# Changing a minibinder against UDP-N-acetylenolpyruvoylglucosamine reductase

The target is UDP-N-acetylenolpyruvoylglucosamine reductase from Comamonadaceae, possibly just one domain of the protein. The binding site is largely helical, with contributions from strands and loops, and it mixes nonpolar side chains with polar and charged ones.

Target sequence: MKLEMEFRQFDEASYQATLKKWREEAETHDCFPEEVERKLNWIHCSLTSNKQEQHEVIPYGVFVGDSNIAAATCELVLSHRGQMNGKWLKLLKVTLSPEIESLIQEDNYEAIATAVSAYKAATVGAYNARLSHAADTLKLFGRDNDQLKFLMTLMSFIKEDPDNSSLVASKEGRWLVLRSAT

The binder has 74 residues and three helices.

Starting design: MEDKESEREALIAAYAIAFYHFKGKLNNLKILEVLKEIIEEDMEEYKDSEDKVLKRHIKKFYDYVEKQIEKVKQ

This is the structural model for those sequences.
Amino acid sequence: MKLEMEFRQFDEASYQATLKKWREEAETHDCFPEEVERKLNWIHCSLTSNKQEQHEVIPYGVFVGDSNIAAATCELVLSHRGQMNGKWLKLLKVTLSPEIESLIQEDNYEAIATAVSAYKAATVGAYNARLSHAADTLKLFGRDNDQLKFLMTLMSFIKEDPDNSSLVASKEGRWLVLRSAT
Amino acid sequence: MEDKESEREALIAAYAIAFYHFKGKLNNLKILEVLKEIIEEDMEEYKDSEDKVLKRHIKKFYDYVEKQIEKVKQ
Repeated sequence: MKLEMEFRQFDEASYQATLKKWREEAETHDCFPEEVERKLNWIHCSLTSNKQEQHEVIPYGVFVGDSNIAAATCELVLSHRGQMNGKWLKLLKVTLSPEIESLIQEDNYEAIATAVSAYKAATVGAYNARLSHAADTLKLFGRDNDQLKFLMTLMSFIKEDPDNSSLVASKEGRWLVLRSAT
Repeated sequence: MEDKESEREALIAAYAIAFYHFKGKLNNLKILEVLKEIIEEDMEEYKDSEDKVLKRHIKKFYDYVEKQIEKVKQ
């Protein structure tokens, strides 16, 4: 079953709806509902804070169908590299809703399919969002050695494709760096 | 136009990165079977596409998931 997913920025309404629903999910699944507001506070701060000059946290979510409730939250950071180097967009974290996480632990087929679709939508959305924020580069962080090795495998897939002339992949420390060749 | 190339690049990156988010769970047979089904749906959707790069990357990820399934079953 193919789910319709929309990657878009939070606003106050979608933040409040998501916060309310995620608290209810955490209560239902006994997953520390009192922690949900603290875990999502960065979204509220991003919506109400003045813009920072060097780093801007941009709260995105993955929304299913016409829902104003996110299935996943996506932390993006727009960084400036200086006058001549332009901007970088970083995808730091994708967090699934408490219900999806709980059902995945039970090997629930629909929850797993939703999670895969949400991660796919977040990644496609983040790469395309670099254009919306006038950045030429998307960066993905390898938090541990297994993640970094996987990112390097993905880099080699991209670099070894003989017909690829439009997607450039490189390594900078623990980051996989993706940009358009043009 | 850059919209079509940007969408193709994002789809290729999405397949590559989807496994990043499930890396710690790629030894779970149920998750791998769901990933395989999703990739099969995309392979069918794009089977007549003229975008050879897209089709090749979808196939690479399909083969990767099949190899992981074989490893888990051993």

All structures and binding outcomes here come from computation, and none from measurement. Each variant is made from the best design so far, the incumbent, and compared with it. Changes always refer to binder residues, and target residues are labeled as such.

## A16R and I17M

With A16R and I17M in helix 1, the variant is less likely to bind, by the model, and is dropped. In the incumbent, A16 rests against target L154 and I17 against target T123 and L140. The variant cannot be placed reliably, so its contacts are unknown. A long, charged arginine may fit poorly beside leucine, but the methionine could also be responsible.

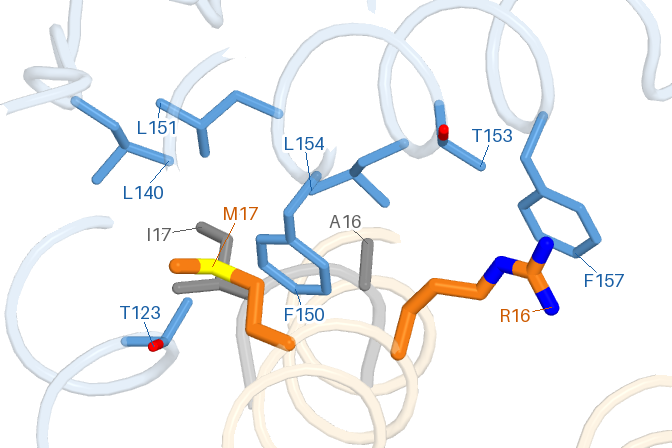
A16R and I17M near target T123, L140 and L154, with old side chains in gray, new ones in orange and target residues in blue. Dashes in these pictures mark polar contacts in a single prediction; the text counts only contacts that most of the models share.

## I17F

I17F alone leaves predicted binding about the same, and the incumbent stays. Where isoleucine meets target T123 and L140, phenylalanine only grazes target T123 and L151. Binder L11 gains contact with target K120, while binder Y20 loses its hydrogen bond to the backbone of target F141. The ring appears tolerated but loosely seated.

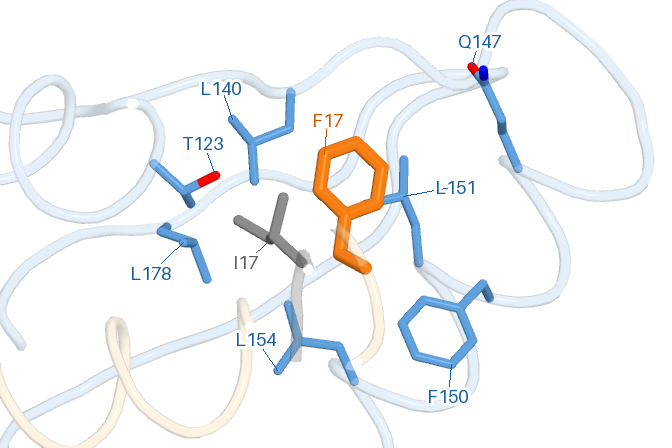
I17F with target T123, L140 and L151.

## E9H

The calculation has no real preference for E9H, in helix 1, so it is not kept. Glutamate hydrogen-bonds to target Y127 and S166 and touches target L167. Histidine still touches all three and reaches target S180, but keeps only the bond to Y127. Binder E5 bonds to target S166 instead, suggesting an even exchange.

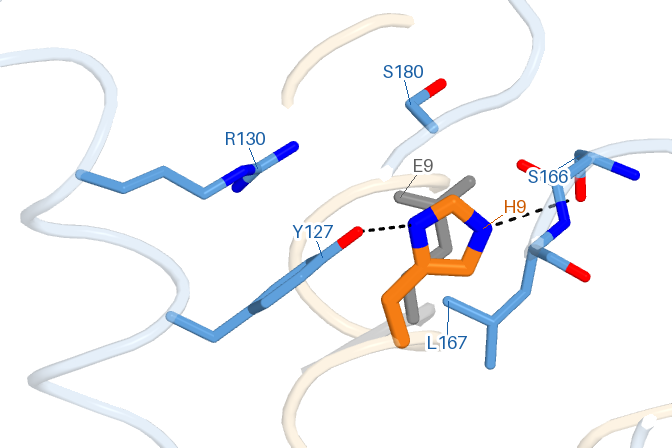
E9H with target Y127, S166, L167 and S180.

## H21F, K25L, D42E and V72A

Together, H21F, K25L, D42E and V72A make little difference to predicted binding and are set aside. In helix 1, F21 keeps histidine's contact with target Y119 but loses target V94. In helix 2, E42 preserves aspartate's salt bridge to target K120, as suits another acid. Loop position 25 goes from marginal contact to nothing lasting, and position 72 in helix 3 stays off the interface.

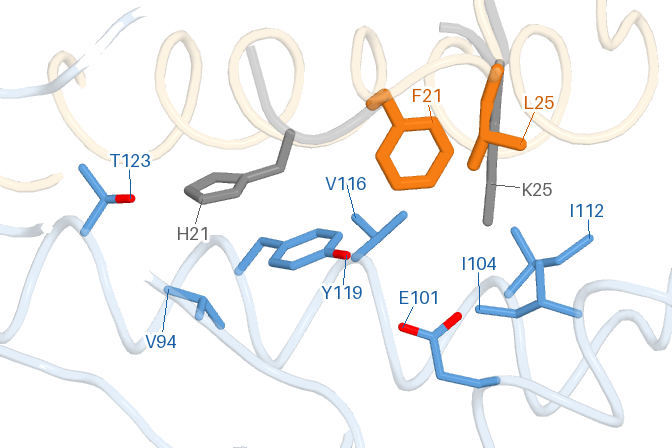
H21F and K25L with target V94, E101, I104 and Y119.

## A14L and K60E

The variant carrying A14L and K60E is strongly disfavored by the calculation and is discarded. A14, in helix 1, lies against target K120, while K60, in helix 3, hydrogen-bonds to the backbone of target F157. No dependable model of the new complex emerges. Leucine may crowd a space suited to alanine, and glutamate cannot donate lysine's hydrogen bond, so either change could explain the result.

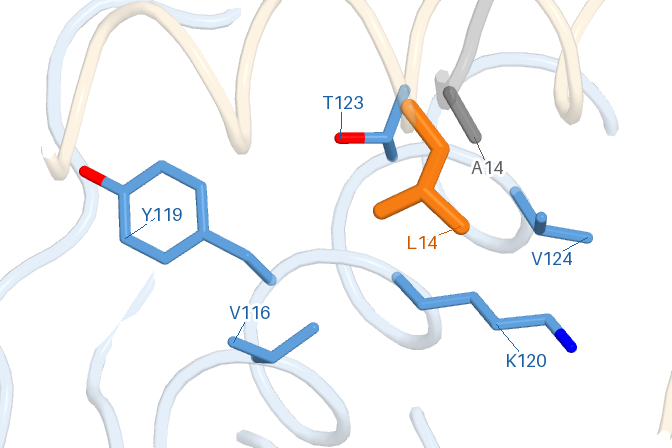
A14L with target K120, T123 and V124.

## A10W and H57L

Predicted binding holds roughly level with A10W and H57L, and neither is retained. In helix 1, tryptophan trades alanine's contact with target V124 for target K120. In helix 3, leucine still touches target F157 but gives up histidine's contacts with target I158 and D161, including the hydrogen bond to the latter. Binder F61 gains target L154, which may partly compensate.

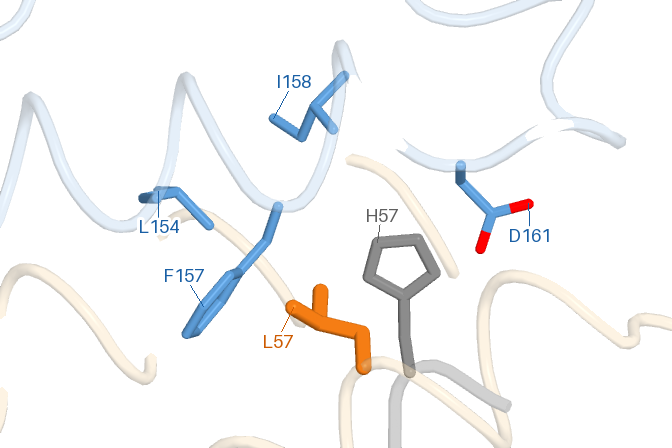
H57L with target F157, I158 and D161.

## A16E and R56Y

A16E with R56Y is predicted to bind far more weakly, leaving the incumbent in place. The variant has no trustworthy bound structure. Glutamate would put a charge where A16 meets nonpolar target L154, and tyrosine cannot replace the salt bridges from R56, in helix 3, to target D161 and D163. Both variants with a charge at position 16 fare poorly, though neither isolates it.

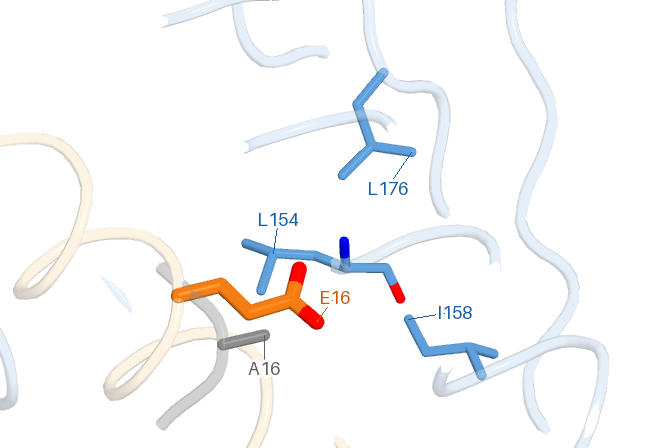
A16E, laid onto the earlier design's pose, with target L154, I158 and L176.

## R8Q and H21F

R8Q and H21F in helix 1 are neither favored nor disfavored by the calculation, and the incumbent stands. Glutamine loses arginine's faint contact with target S166. F21 now keeps target V94 and Y119 and adds target L91. These neighbors suit a nonpolar ring, yet the extra contact brings no evident overall benefit.

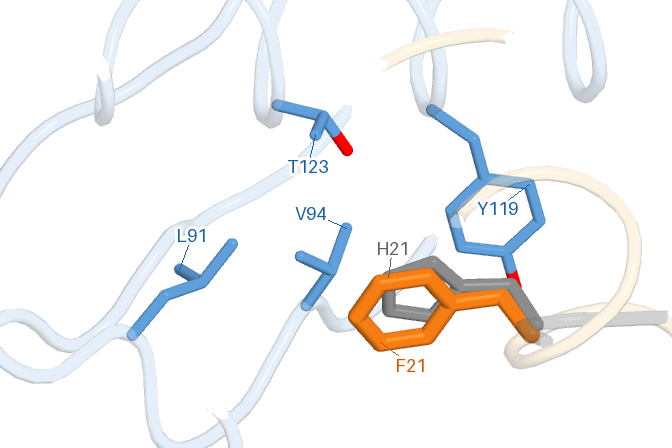
H21F with target L91, V94 and Y119.

## E9H, K23A and K30T

Combining E9H, K23A and K30T gives a variant predicted to bind more tightly, and it becomes the incumbent. H9 keeps the hydrogen bonds to target Y127 and S166 and adds contact with target S180. In the loop after helix 1, A23 settles against target D146 and F150, whereas lysine only brushed D146. In helix 2, T30 exchanges lysine's contact with target D107 for target Y109 and I112.

Shorter side chains may fit these nonpolar surfaces more closely. Since E9H alone was neutral, the gain probably involves the lysine replacements or the combination.

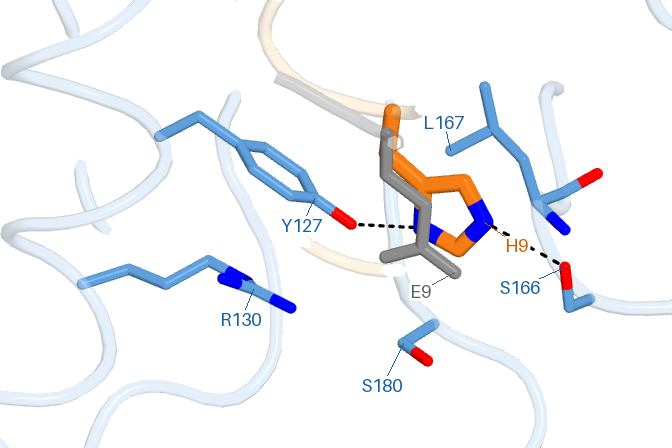
E9H with target Y127, S166, L167 and S180.

## G24I and E37R

By the model, G24I with E37R is less likely to bind, so the pair is rejected. Loop position 24 only skims target D146 with either residue. In helix 2, arginine loses glutamate's hydrogen bond to target Y109, and binder T30 loses that tyrosine too. This loosening may explain the decline, although a branched residue could also strain the loop.

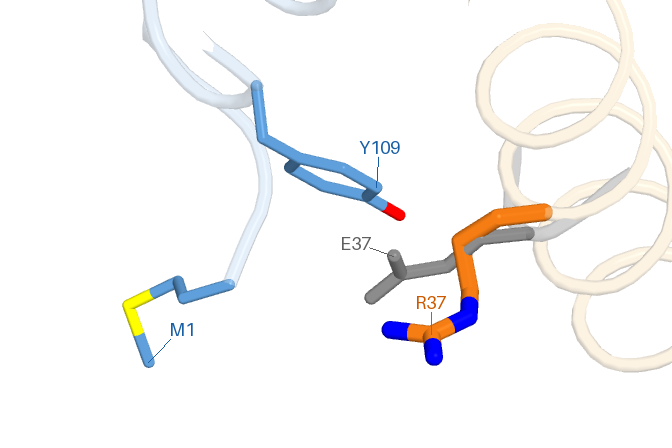
E37R with target M1 and Y109.

## G24A

G24A is about as likely to bind as the incumbent, by the model, and is not adopted. Alanine, like glycine, hardly reaches target D146. The loop evidently accepts a methyl group, which leaves open whether it accepts isoleucine.

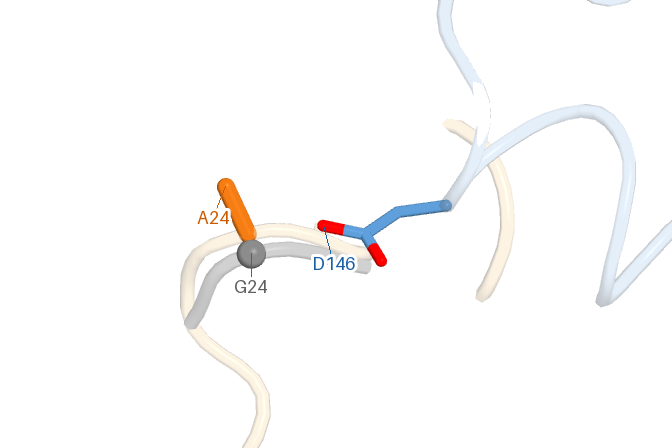
G24A beside target D146.

## S6Q and Y64F

The calculation favors S6Q with Y64F, and both are carried forward. In helix 1, serine makes only glancing contacts, while the longer glutamine lies against target Y127 and hydrogen-bonds to target N128. In helix 3, F64 keeps tyrosine's contact with target F150 without the hydroxyl. Binder D42 also gains a salt bridge to target K2. Glutamine's reach is a plausible reason for the gain, but it is not tested alone.

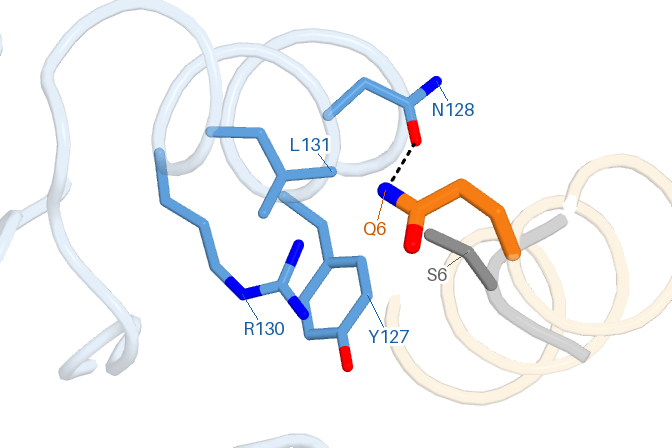
S6Q with target Y127, N128, R130 and L131.

## F19I

F19I, in helix 1, has little effect on predicted binding and is left behind. Isoleucine touches target F150 just as phenylalanine does, suggesting that this contact does not require an aromatic ring. Binder D42 and E45 lose their salt bridges to target K2 at no apparent net cost.

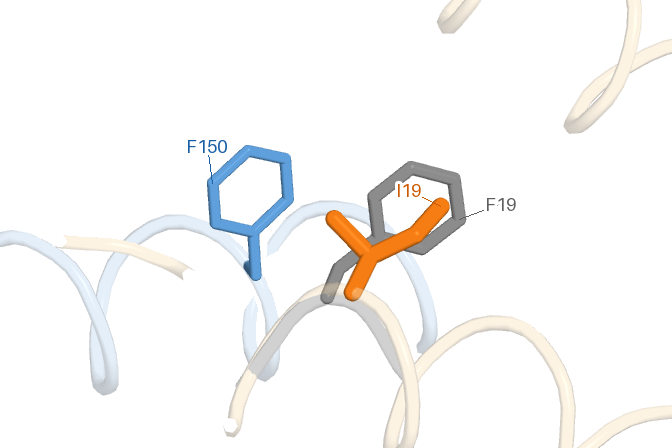
F19I beside target F150.

## I17F and I38F

With I17F and I38F, the variant is more likely to bind, by the model, and takes over as incumbent. F17 now retains isoleucine's contacts with target T123 and L140 and extends to target L91 and V94. In helix 2, F38 keeps target V116 and adds target S117. The larger rings plausibly fill more of the interface. I17F alone was neutral in the starting design, so the gain may depend on F38 or on the changes accepted since.

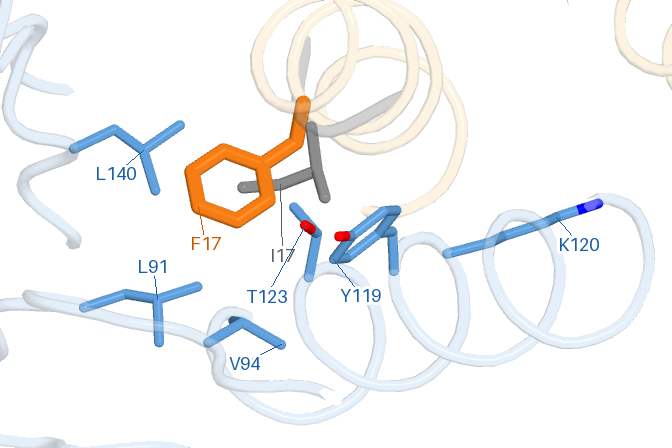
I17F with target L91, V94, T123 and L140.

## Y20A

Y20A, in helix 1, is predicted to bind more tightly and is kept. Tyrosine hydrogen-bonds to the backbone of target F141 and touches target F141, Q147 and L151. Alanine gives up that bond and sits against target Q147 and F150. Meanwhile, binder I12 gains target L154 and binder A18 gains target Y119.

This gain belongs to a single change. Removing the bulky ring probably lets the helix seat better, outweighing the lost hydrogen bond.

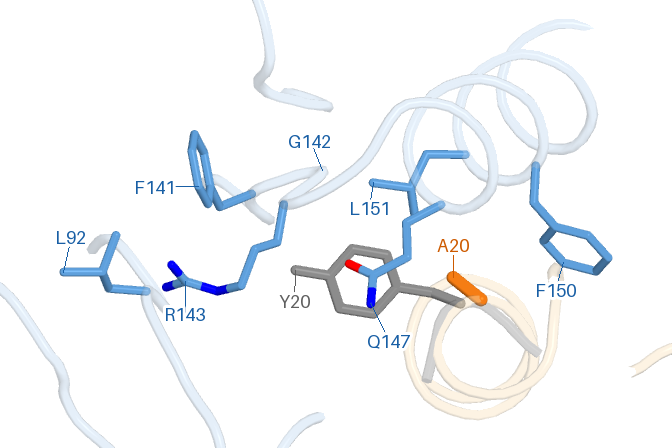
Y20A with target F141, Q147, F150 and L151.

## A16T, A18V, H21V and H57Q

A16T, A18V, H21V and H57Q are jointly favored by the calculation, and all enter the incumbent. T16 keeps the contact with target L154 while remaining small and uncharged. V18 adds target K120 to alanine's contact with target Y119, and V21 stays against that tyrosine. Q57 replaces histidine's contacts with target F157 and D161 with a hydrogen bond to the F157 backbone.

Binder Q6 and R8 also gain hydrogen bonds to target S180 and N164, respectively. A snugger helix 1 and new polar contacts may both contribute, but no single change can take the credit.

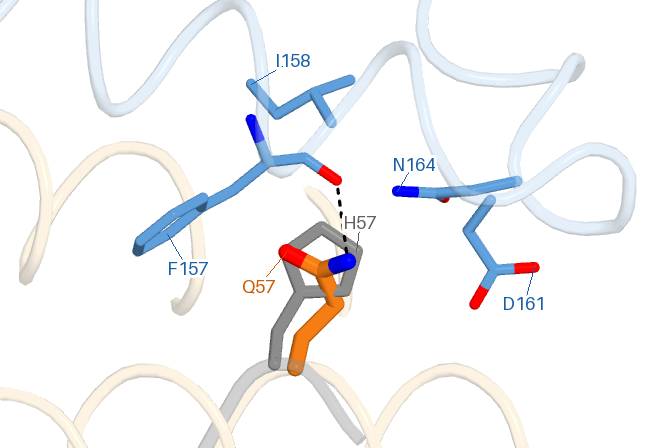
H57Q with target F157, I158, D161 and N164.

## E5A, D42A and F64A

Predicted binding scarcely moves with E5A, D42A and F64A, so the incumbent remains. None of the alanines keeps a lasting target contact. E5, in helix 1, was only marginally engaged, but D42 bridged to target K2 and K120, and F64 touched target F150. Those interactions seem dispensable here, perhaps offset as binder V18 gains target V116 and binder F38 gains target K120.

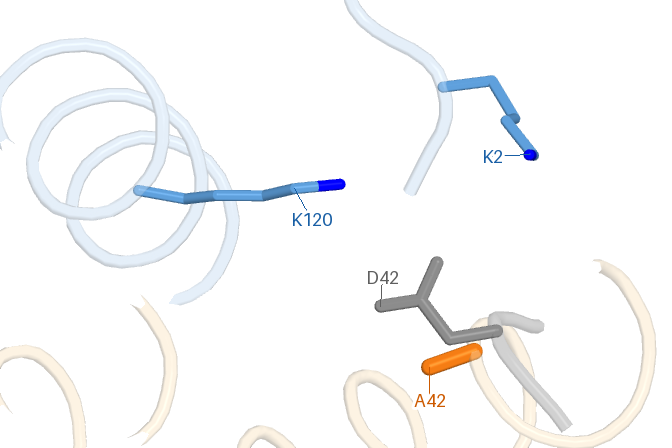
D42A with target K2 and K120.

## I39L and V53I

The calculation rates I39L with V53I about equal to the incumbent, and they are not taken up. Position 39, in helix 2, has no persistent target contact with either residue. In helix 3, I53 touches target D163 and N164 as valine does, and these polar neighbors probably offer little to an extra nonpolar carbon.

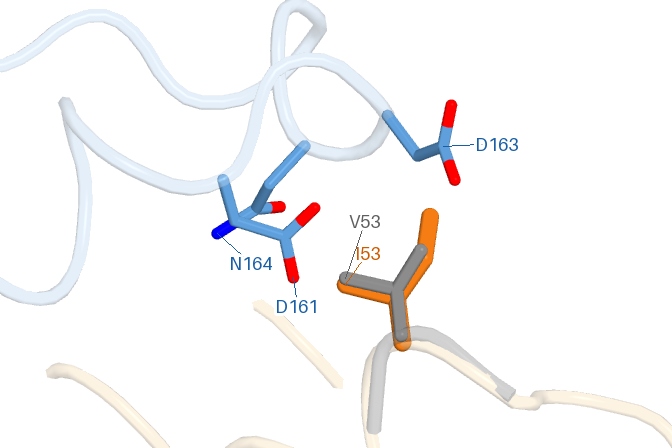
V53I with target D161, D163 and N164.

## The resulting design

The best design overall carries S6Q, E9H, A16T, I17F, A18V, Y20A, H21V, K23A, K30T, I38F, H57Q and Y64F. It is far more likely to bind than the starting design, by the model, and its interface is predicted with confidence.

Final design: MEDKEQERHALIAAYTFVFAVFAGKLNNLTILEVLKEFIEEDMEEYKDSEDKVLKRQIKKFYDFVEKQIEKVKQ

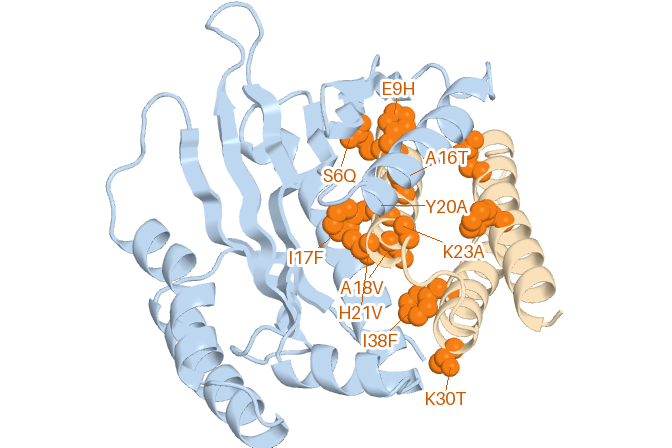
The final complex, with the target in pale blue, the binder in pale orange and side chains that differ from the start as orange spheres.

## What this target wants from a binder

The predictions favor a closely fitted helix 1. Binder F17 supplies a large nonpolar group against target L91, V94, Y119, T123 and L140. Around it, the favored residues are compact and uncharged: A14, T16, V18, A20, V21 and loop residue A23. The evidence for small size is clearest at position 20. Near the start of the helix, polar Q6, R8 and H9 supply hydrogen bonds to target Y127, N164, S166 and S180.

On helix 2, the favored design covers target Y109, I112, A113 and V116 with binder T30, I31, V34, L35 and F38, while binder E37 hydrogen-bonds to target Y109. On helix 3, it pairs binder R56 with acidic target D161 and D163, and offers the target F157 backbone hydrogen-bond donors at Q57 and K60. The salt bridges of binder D42 and the ring at position 64 appear less important.

The predictions argue for caution with charge at position 16, bulk at 14 or 24, charge reversal at 37 or 60, and loss of arginine at 56, although each was disfavored only alongside another change.